A tryptophan on a surface helix, flanked by small alanines and a serine, is the landmark of this site on an aminoglycoside phosphotransferase from Actinomycetes. Nearby lie a second tryptophan, an aspartate and a loop glutamate.

Target sequence: MNSVEEDCFAWALLEAAGSFLDDCANSWLCAKLGAGEAQAVIRDLLAGFASSGVALPTALAASLWSWANGFKGSDEESRIRDIVARVQLVVGDRLTGDADGEIGRPER

Starting minibinder, 75 residues: SPMAEEFKALLEEVKGVTDEQVLFRILYRLAWLYHEMARRARSEEEYREAVRLIEERKRIIKPVYERVRAARARQ

Folding the sequences together gives this model.
Amino acid sequence: MNSVEEDCFAWALLEAAGSFLDDCANSWLCAKLGAGEAQAVIRDLLAGFASSGVALPTALAASLWSWANGFKGSDEESRIRDIVARVQLVVGDRLTGDADGEIGRPER
Amino acid sequence: SPMAEEFKALLEEVKGVTDEQVLFRILYRLAWLYHEMARRARSEEEYREAVRLIEERKRIIKPVYERVRAARARQ
Repeated sequence: MNSVEEDCFAWALLEAAGSFLDDCANSWLCAKLGAGEAQAVIRDLLAGFASSGVALPTALAASLWSWANGFKGSDEESRIRDIVARVQLVVGDRLTGDADGEIGRPER
Repeated sequence: SPMAEEFKALLEEVKGVTDEQVLFRILYRLAWLYHEMARRARSEEEYREAVRLIEERKRIIKPVYERVRAARARQ
């Protein structure tokens, strides 16, 4: 995922987080994103989706996987995978799914 | 383009900002504008100009963000 795509993904997450962020938190994350801290903003927002139980819009799933795959082989890989695993795609489901378990690496 | 000119104008305006609420209003509008400029680009040249502006805004905003954040932390 390139830098512009990452900024756009962070912005889309911020818009989607309106149900669990108050106005002050939203504004400071918007400012942090404007300052170039997109990865930190994305981590904060994904942690917020996970802890709040608010489902991530399905339209963002491809962007989430593209972003998370960028950490493959890095020191952050397991940390990012754990955060993503806790995010729900729909109410009651997680991105790791109830299907075959390895949602980020399905081979069919 | 009109969106690129508004974006540049807001980047100039933000340089002198010290008030949190003014900063947030400008940054919200800038974020909407860069998303639209990237989405609406119709040529490689238009996309590269959007990328240039988006990256330049980080350089301009970072010191403003740090200044306003530091002022809040002292309250």

All structures and outcomes here are computed, and none has been confirmed by experiment.

The binder uses its second and third helices. Its Glu20, Phe24, Tyr65, Arg69 and Arg72 surround the landmark, target Trp28, while its Tyr28, Ala31 and His35 meet target Trp11. Basic side chains on helix 3 pair with target Asp7 and Glu37. All mutations are in the binder.

In round 1, F24W with R69I produces much looser predicted binding than the starting design. Binder Phe24 lies against target Ser27, Trp28 and Ala31, and binder Arg69 also leans on that tryptophan. The variant cannot be placed reliably, so its contacts are unknown and neither mutation can be blamed alone.

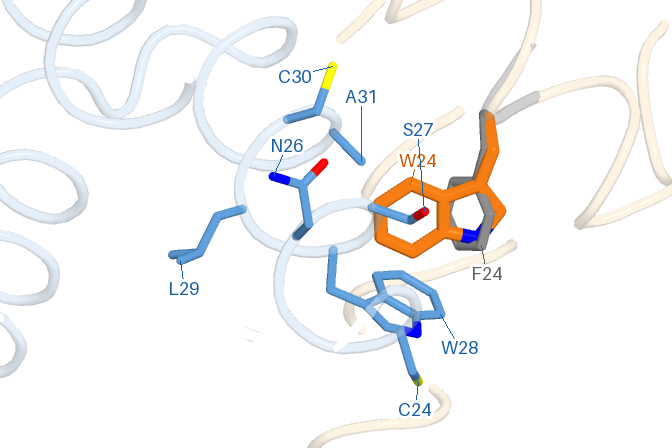
F24W, laid onto the earlier pose near target Ser27, Trp28 and Ala31, with the old side chain gray, the new one orange and target residues blue. Each close-up shows one of several predicted models, with close polar atoms joined by dashes; some don't hold up in repeat predictions, and the text doesn't count them.

Round 2 tries L27V with I61V, and the modelled interaction benefits. On helix 2, binder Val27 keeps the leucine's contact with target Ala31 and adds Cys30. On helix 3, Val61 covers target Gly34 and Ala35 as the isoleucine did, and neighbouring Lys62 now touches that alanine too. Shorter side chains may let the helices settle against this flat stretch, though their effects are not separated. Both valines are carried forward.

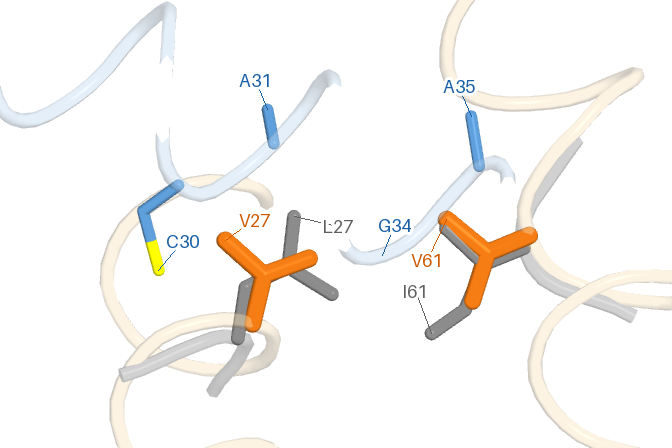
L27V and I61V with target Cys30, Ala31, Gly34 and Ala35.

The F24R variant of round 3, set against the best design so far, is predicted to be a far weaker binder. The arginine hydrogen-bonds to target Asn26 and touches Ser27 and Cys30, but gives up the phenylalanine's contacts with Trp28 and Ala31. Binder Val27 also loses target Ala31. New polar contacts apparently cannot replace a ring resting on a nonpolar surface.

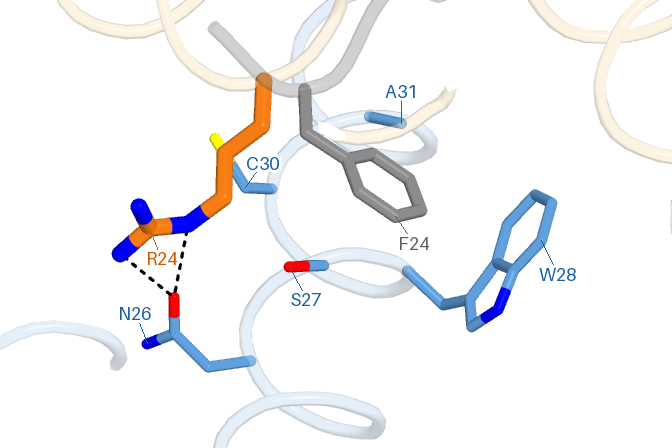
F24R with target Asn26, Ser27, Trp28, Cys30 and Ala31.

In round 4, the F24S and V61M variant seems, by prediction, to bind much less strongly than the best design so far. Binder Ser24 reaches only target Ser27, leaving Trp28 and Ala31, while binder Met61 keeps the valine's partners. The missing ring is the likelier cause, given round 3, but the longer methionine may contribute.

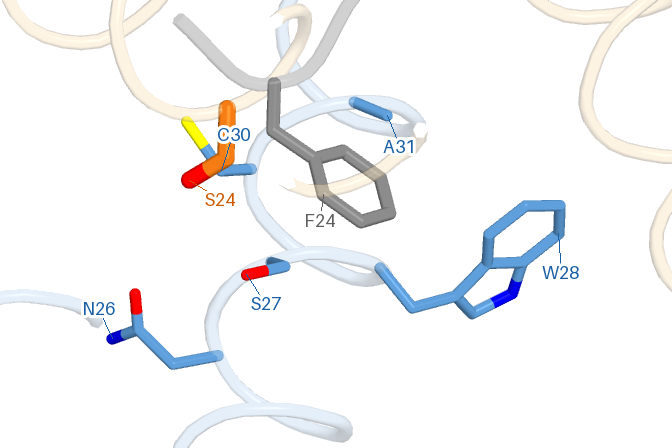
F24S with target Ser27, Trp28 and Ala31.

Round 5 is A31L, and its computed effect is favorable for binding. The binder's alanine on helix 2 touches only target Trp11, whereas leucine also reaches Cys30 and Leu33. It probably fills a hydrophobic space between the two target helices. Binder His35 gains a hydrogen bond to target Asp7, although binder Val27 and Tyr28 let go of target Cys30. Leu31 is carried forward.

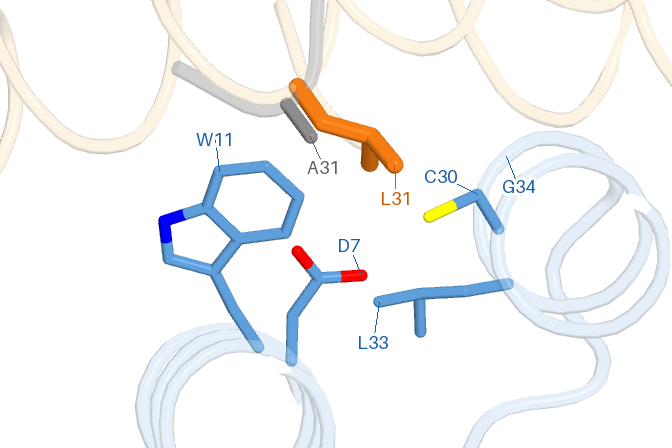
A31L with target Trp11, Cys30 and Leu33.

In round 6, H35R produces looser predicted binding than the best design so far. Binder His35 sits against target Asp7, Cys8 and Trp11 and hydrogen-bonds to the aspartate. Arginine keeps only the tryptophan and forms a salt bridge to target Glu15. The compact ring seems to suit this spot better than a long charged chain.

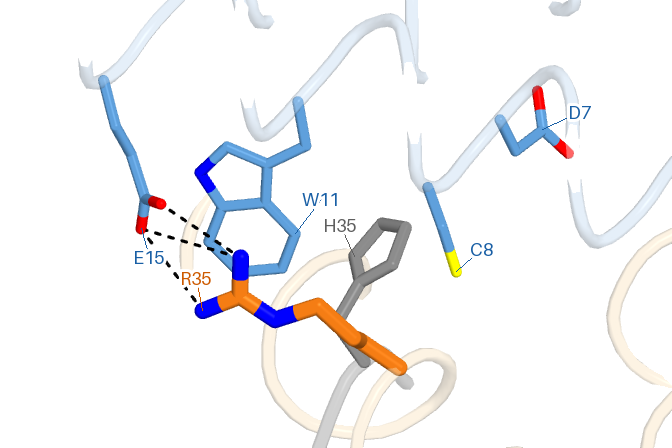
H35R with target Asp7, Cys8, Trp11 and Glu15.

Round 7 combines V27H and R72L, and the modelled interaction suffers badly. Beforehand, binder Val27 touches target Ala31 and binder Arg72 touches target Trp28. The variant has no dependable pose, so contacts cannot explain the drop or divide it between the mutations.

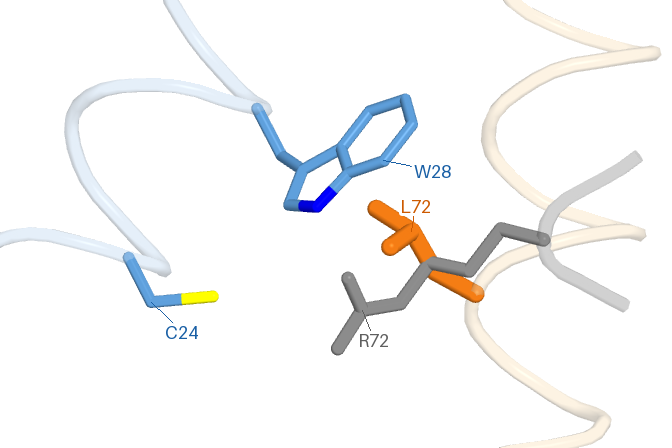
R72L, laid onto the earlier pose, with target Cys24 and Trp28.

Round 8's V27H and L31V variant is expected to be a much weaker binder than the best design so far. Binder His27 puts a larger, polar ring against target Ala31 and Gly34, where valine met just the alanine. Binder Val31 keeps target Trp11 and Cys30 but falls short of Leu33. Either crowding at one position or lost reach at the other could be responsible.

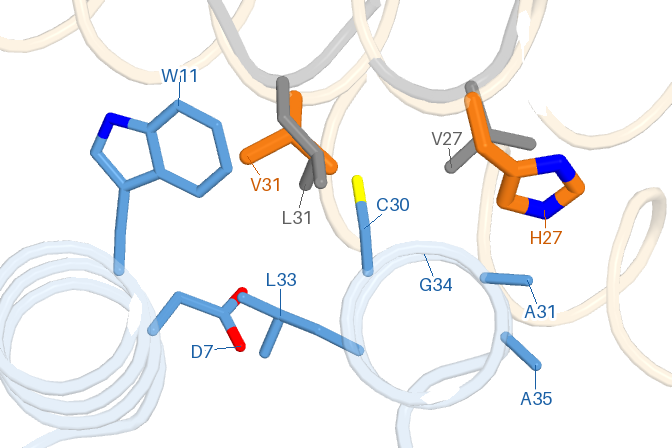
V27H and L31V with target Trp11, Cys30, Ala31, Leu33 and Gly34.

In round 9, the K62R variant appears in the model to bind about as strongly as the best design so far. Lysine on helix 3 already touches target Ala35 and pairs with Glu37. Arginine does both and adds a hydrogen bond to the alanine's backbone, with no evident gain. The lysine stays.

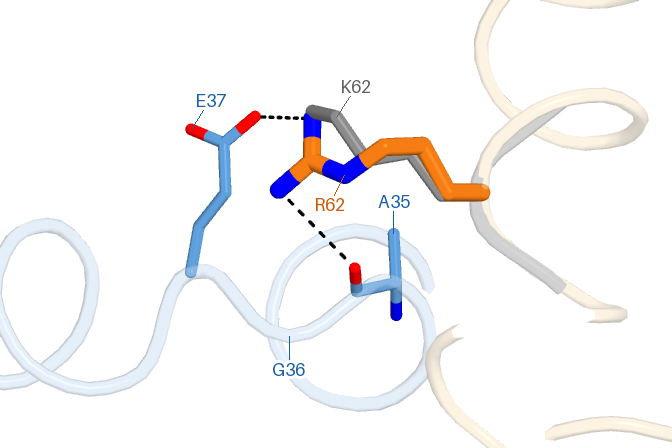
K62R with target Ala35, Gly36 and Glu37.

Round 10 is Y34R, and its predicted effect on binding is neutral. Binder Tyr34, on helix 2, only grazes target Val4 and Asp7. Arginine makes a salt bridge to that aspartate, but binder His35 loses its hydrogen bond to it and its contact with target Cys8. The changes may cancel, and the tyrosine is retained.

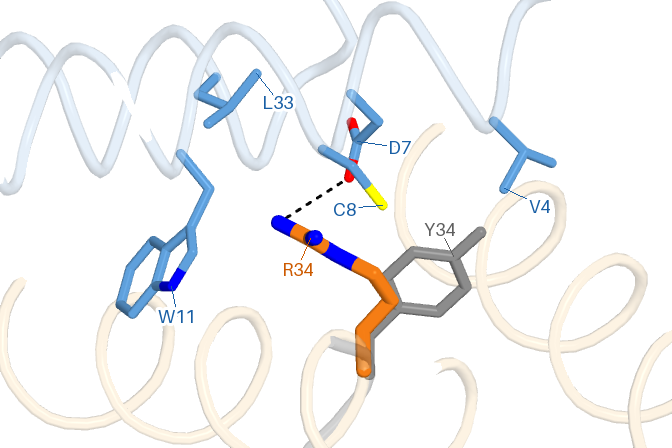
Y34R with target Val4, Asp7 and Cys8.

In round 11, Y47F produces computed binding equivalent to that of the best design so far. Removing the hydroxyl from this helix 3 residue costs a hydrogen bond to target Asn2 and leaves the ring just brushing Val4. These peripheral contacts seem to matter little, and the mutation is not kept.

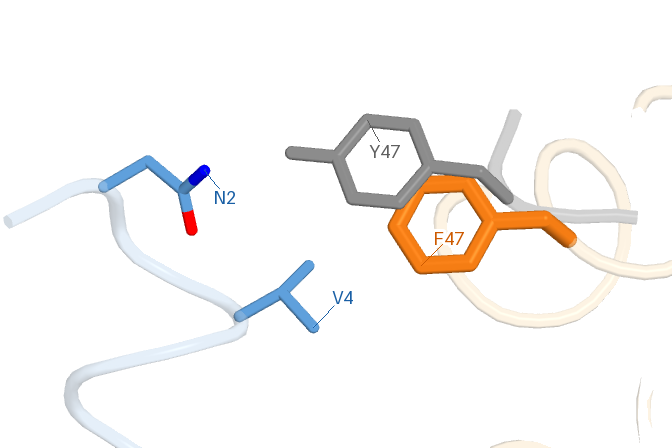
Y47F with target Asn2 and Val4.

Round 12 pairs W32V with I54S, and the predicted interaction benefits. Binder Val32 still touches target Trp11, as the tryptophan did. Binder Ser54 gives up the isoleucine's packing on target Val4 and scarcely reaches Asp7. That aspartate trades a salt bridge with binder Arg57 for one with Lys58, loses its hydrogen bond from binder His35 and now has binder Glu55 nearby. The contacts do not clearly explain the gain, and neither mutation is tested alone. Both are carried forward.

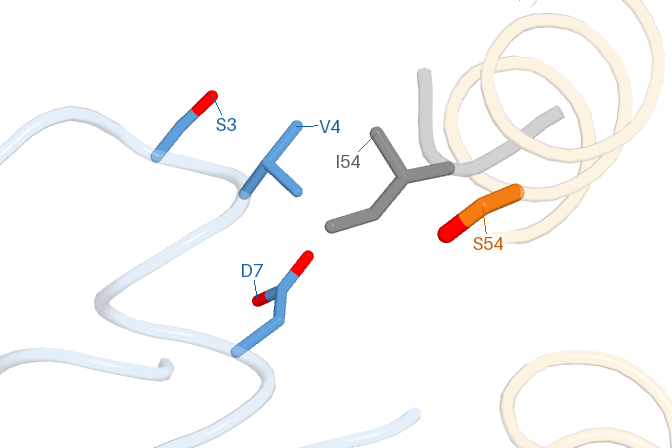
I54S with target Ser3, Val4 and Asp7.

The K62R and A71E variant of round 13, set against the best design so far, is modelled as an equivalent binder. Binder Arg62 preserves the salt bridge to target Glu37 but drops the contact with Ala35. Binder position 71 makes no lasting target contact as either residue. Neither mutation is adopted.

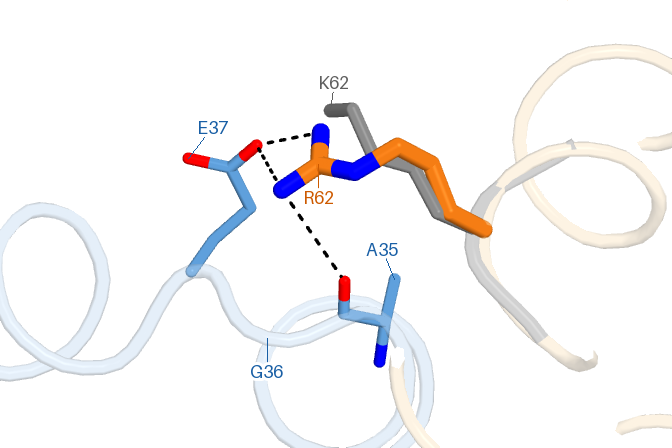
K62R beside target Ala35, Gly36 and Glu37.

In round 14, the prediction suggests that the K62R and R69K variant binds about as strongly as the best design so far. Binder Arg62 again pairs with target Glu37, and binder Lys69 rests on target Trp28 as the arginine did. Both swaps preserve a positive charge on a long chain, which may be why they are tolerated. The design is left unchanged.

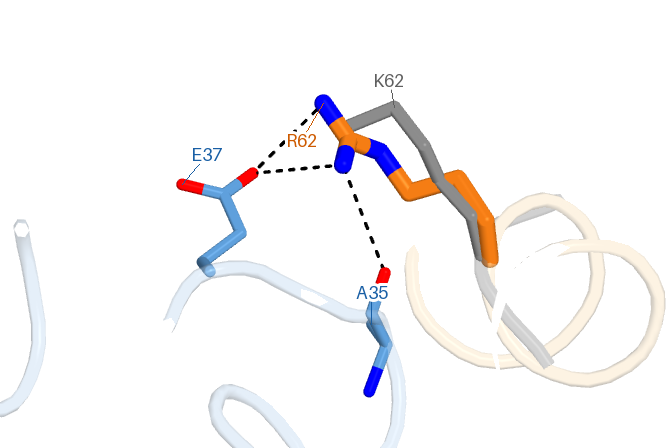
K62R with target Ala35 and Glu37.

Round 15 brings L31F with Y65V, and the computed effect is strongly unfavorable for binding. Binder Phe31 keeps target Trp11 and Leu33 but exchanges Cys30 for Gly34. On helix 3, Tyr65 spans target Trp28, Ala31, Lys32 and Ala35, whereas valine reaches only the two alanines. Losing that broad aromatic cover is a plausible cause, but the phenylalanine could also be too bulky.

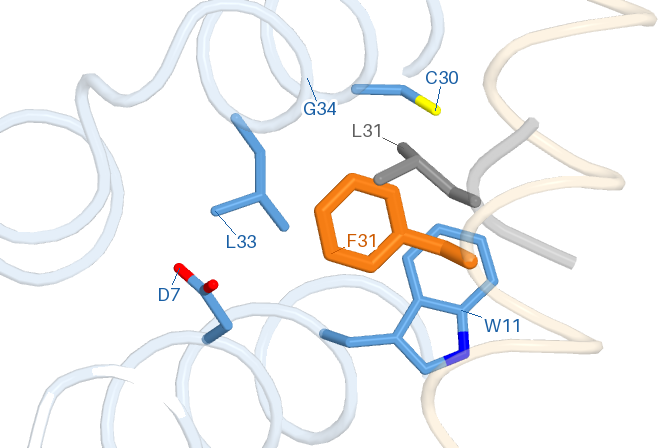
L31F with target Trp11, Cys30, Leu33 and Gly34.

In round 16, Y47F with K62R produces predicted binding on a par with the best design so far. Either ring at binder position 47 only skims target Val4, and binder Arg62 maintains the salt bridge to target Glu37. This agrees with their separate rounds, and neither is kept.

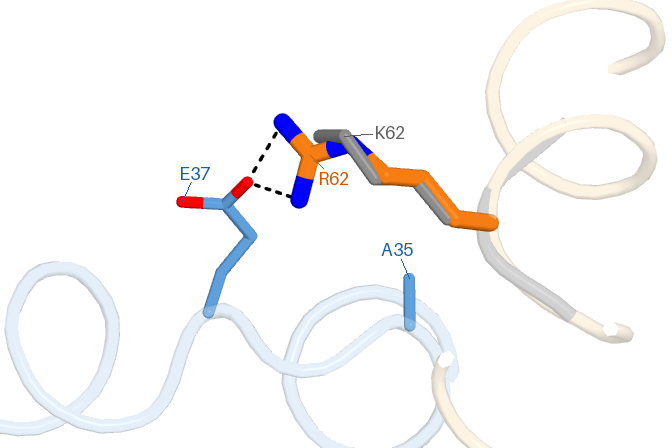
K62R near target Ala35 and Glu37.

Round 17 tries V27M with H35R, and the modelled interaction suffers heavily. Binder Met27 extends past target Ala31 to Gly34, as histidine did in round 8. Binder Arg35 again leaves target Cys8 and pairs with Glu15. H35R alone was unfavorable in an earlier design, and the larger drop here hints that bulk at position 27 adds to the cost.

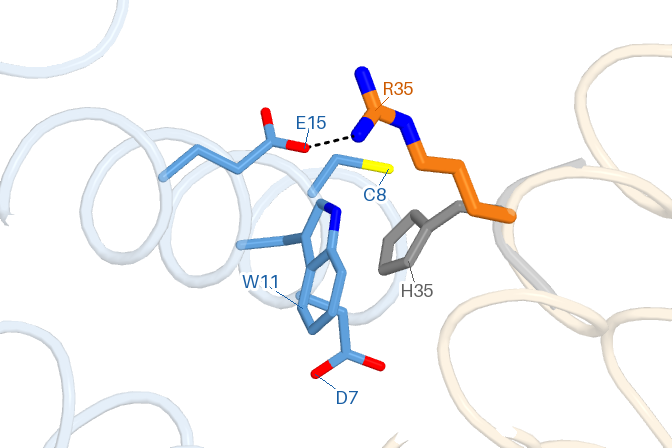
H35R beside target Asp7, Cys8, Trp11 and Glu15.

Round 18's Y65F variant, set against the best design so far, is predicted to be an equivalent binder. Phenylalanine covers the same target residues as tyrosine, namely Trp28, Ala31, Lys32 and Ala35, which suggests that the ring matters more than the hydroxyl. The tyrosine stays.

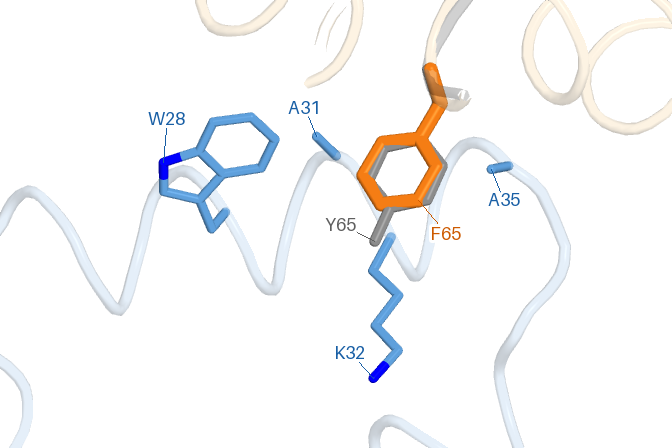
Y65F with target Trp28, Ala31, Lys32 and Ala35.

The best design overall is the one from round 12. It carries L27V, A31L, W32V, I54S and I61V, has a confidently modelled interface, and is predicted to bind far better than the start.

Final sequence: SPMAEEFKALLEEVKGVTDEQVLFRIVYRLLVLYHEMARRARSEEEYREAVRLSEERKRIVKPVYERVRAARARQ

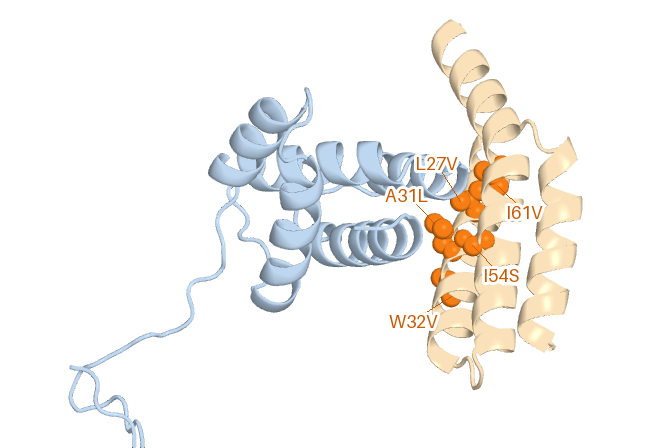
The final complex, with the target pale blue, the binder pale orange and side chains that differ from the start shown as orange spheres.

For this target, the predictions favor aromatic rings at binder positions 24 and 65, lying across target Trp28 and Ala31. That means phenylalanine at 24 and either tyrosine or phenylalanine at 65. They also favor leucine at binder position 31, bridging target Trp11, Cys30 and Leu33, and histidine over arginine at 35. Compact valines at binder positions 27 and 61 suit the target's alanine and glycine surface, and the smaller Val32 and Ser54 are preferred too, though each pair is supported only as a pair.

Around that core, either lysine or arginine at binder position 62 serves target Glu37, and extra polar contacts bring no dependable predicted gain. The predictions argue against trading ring packing for hydrogen bonds or salt bridges. More tentatively, since the evidence comes from combined mutations, they also argue against histidine or methionine at binder position 27 and small side chains at 24 or 65.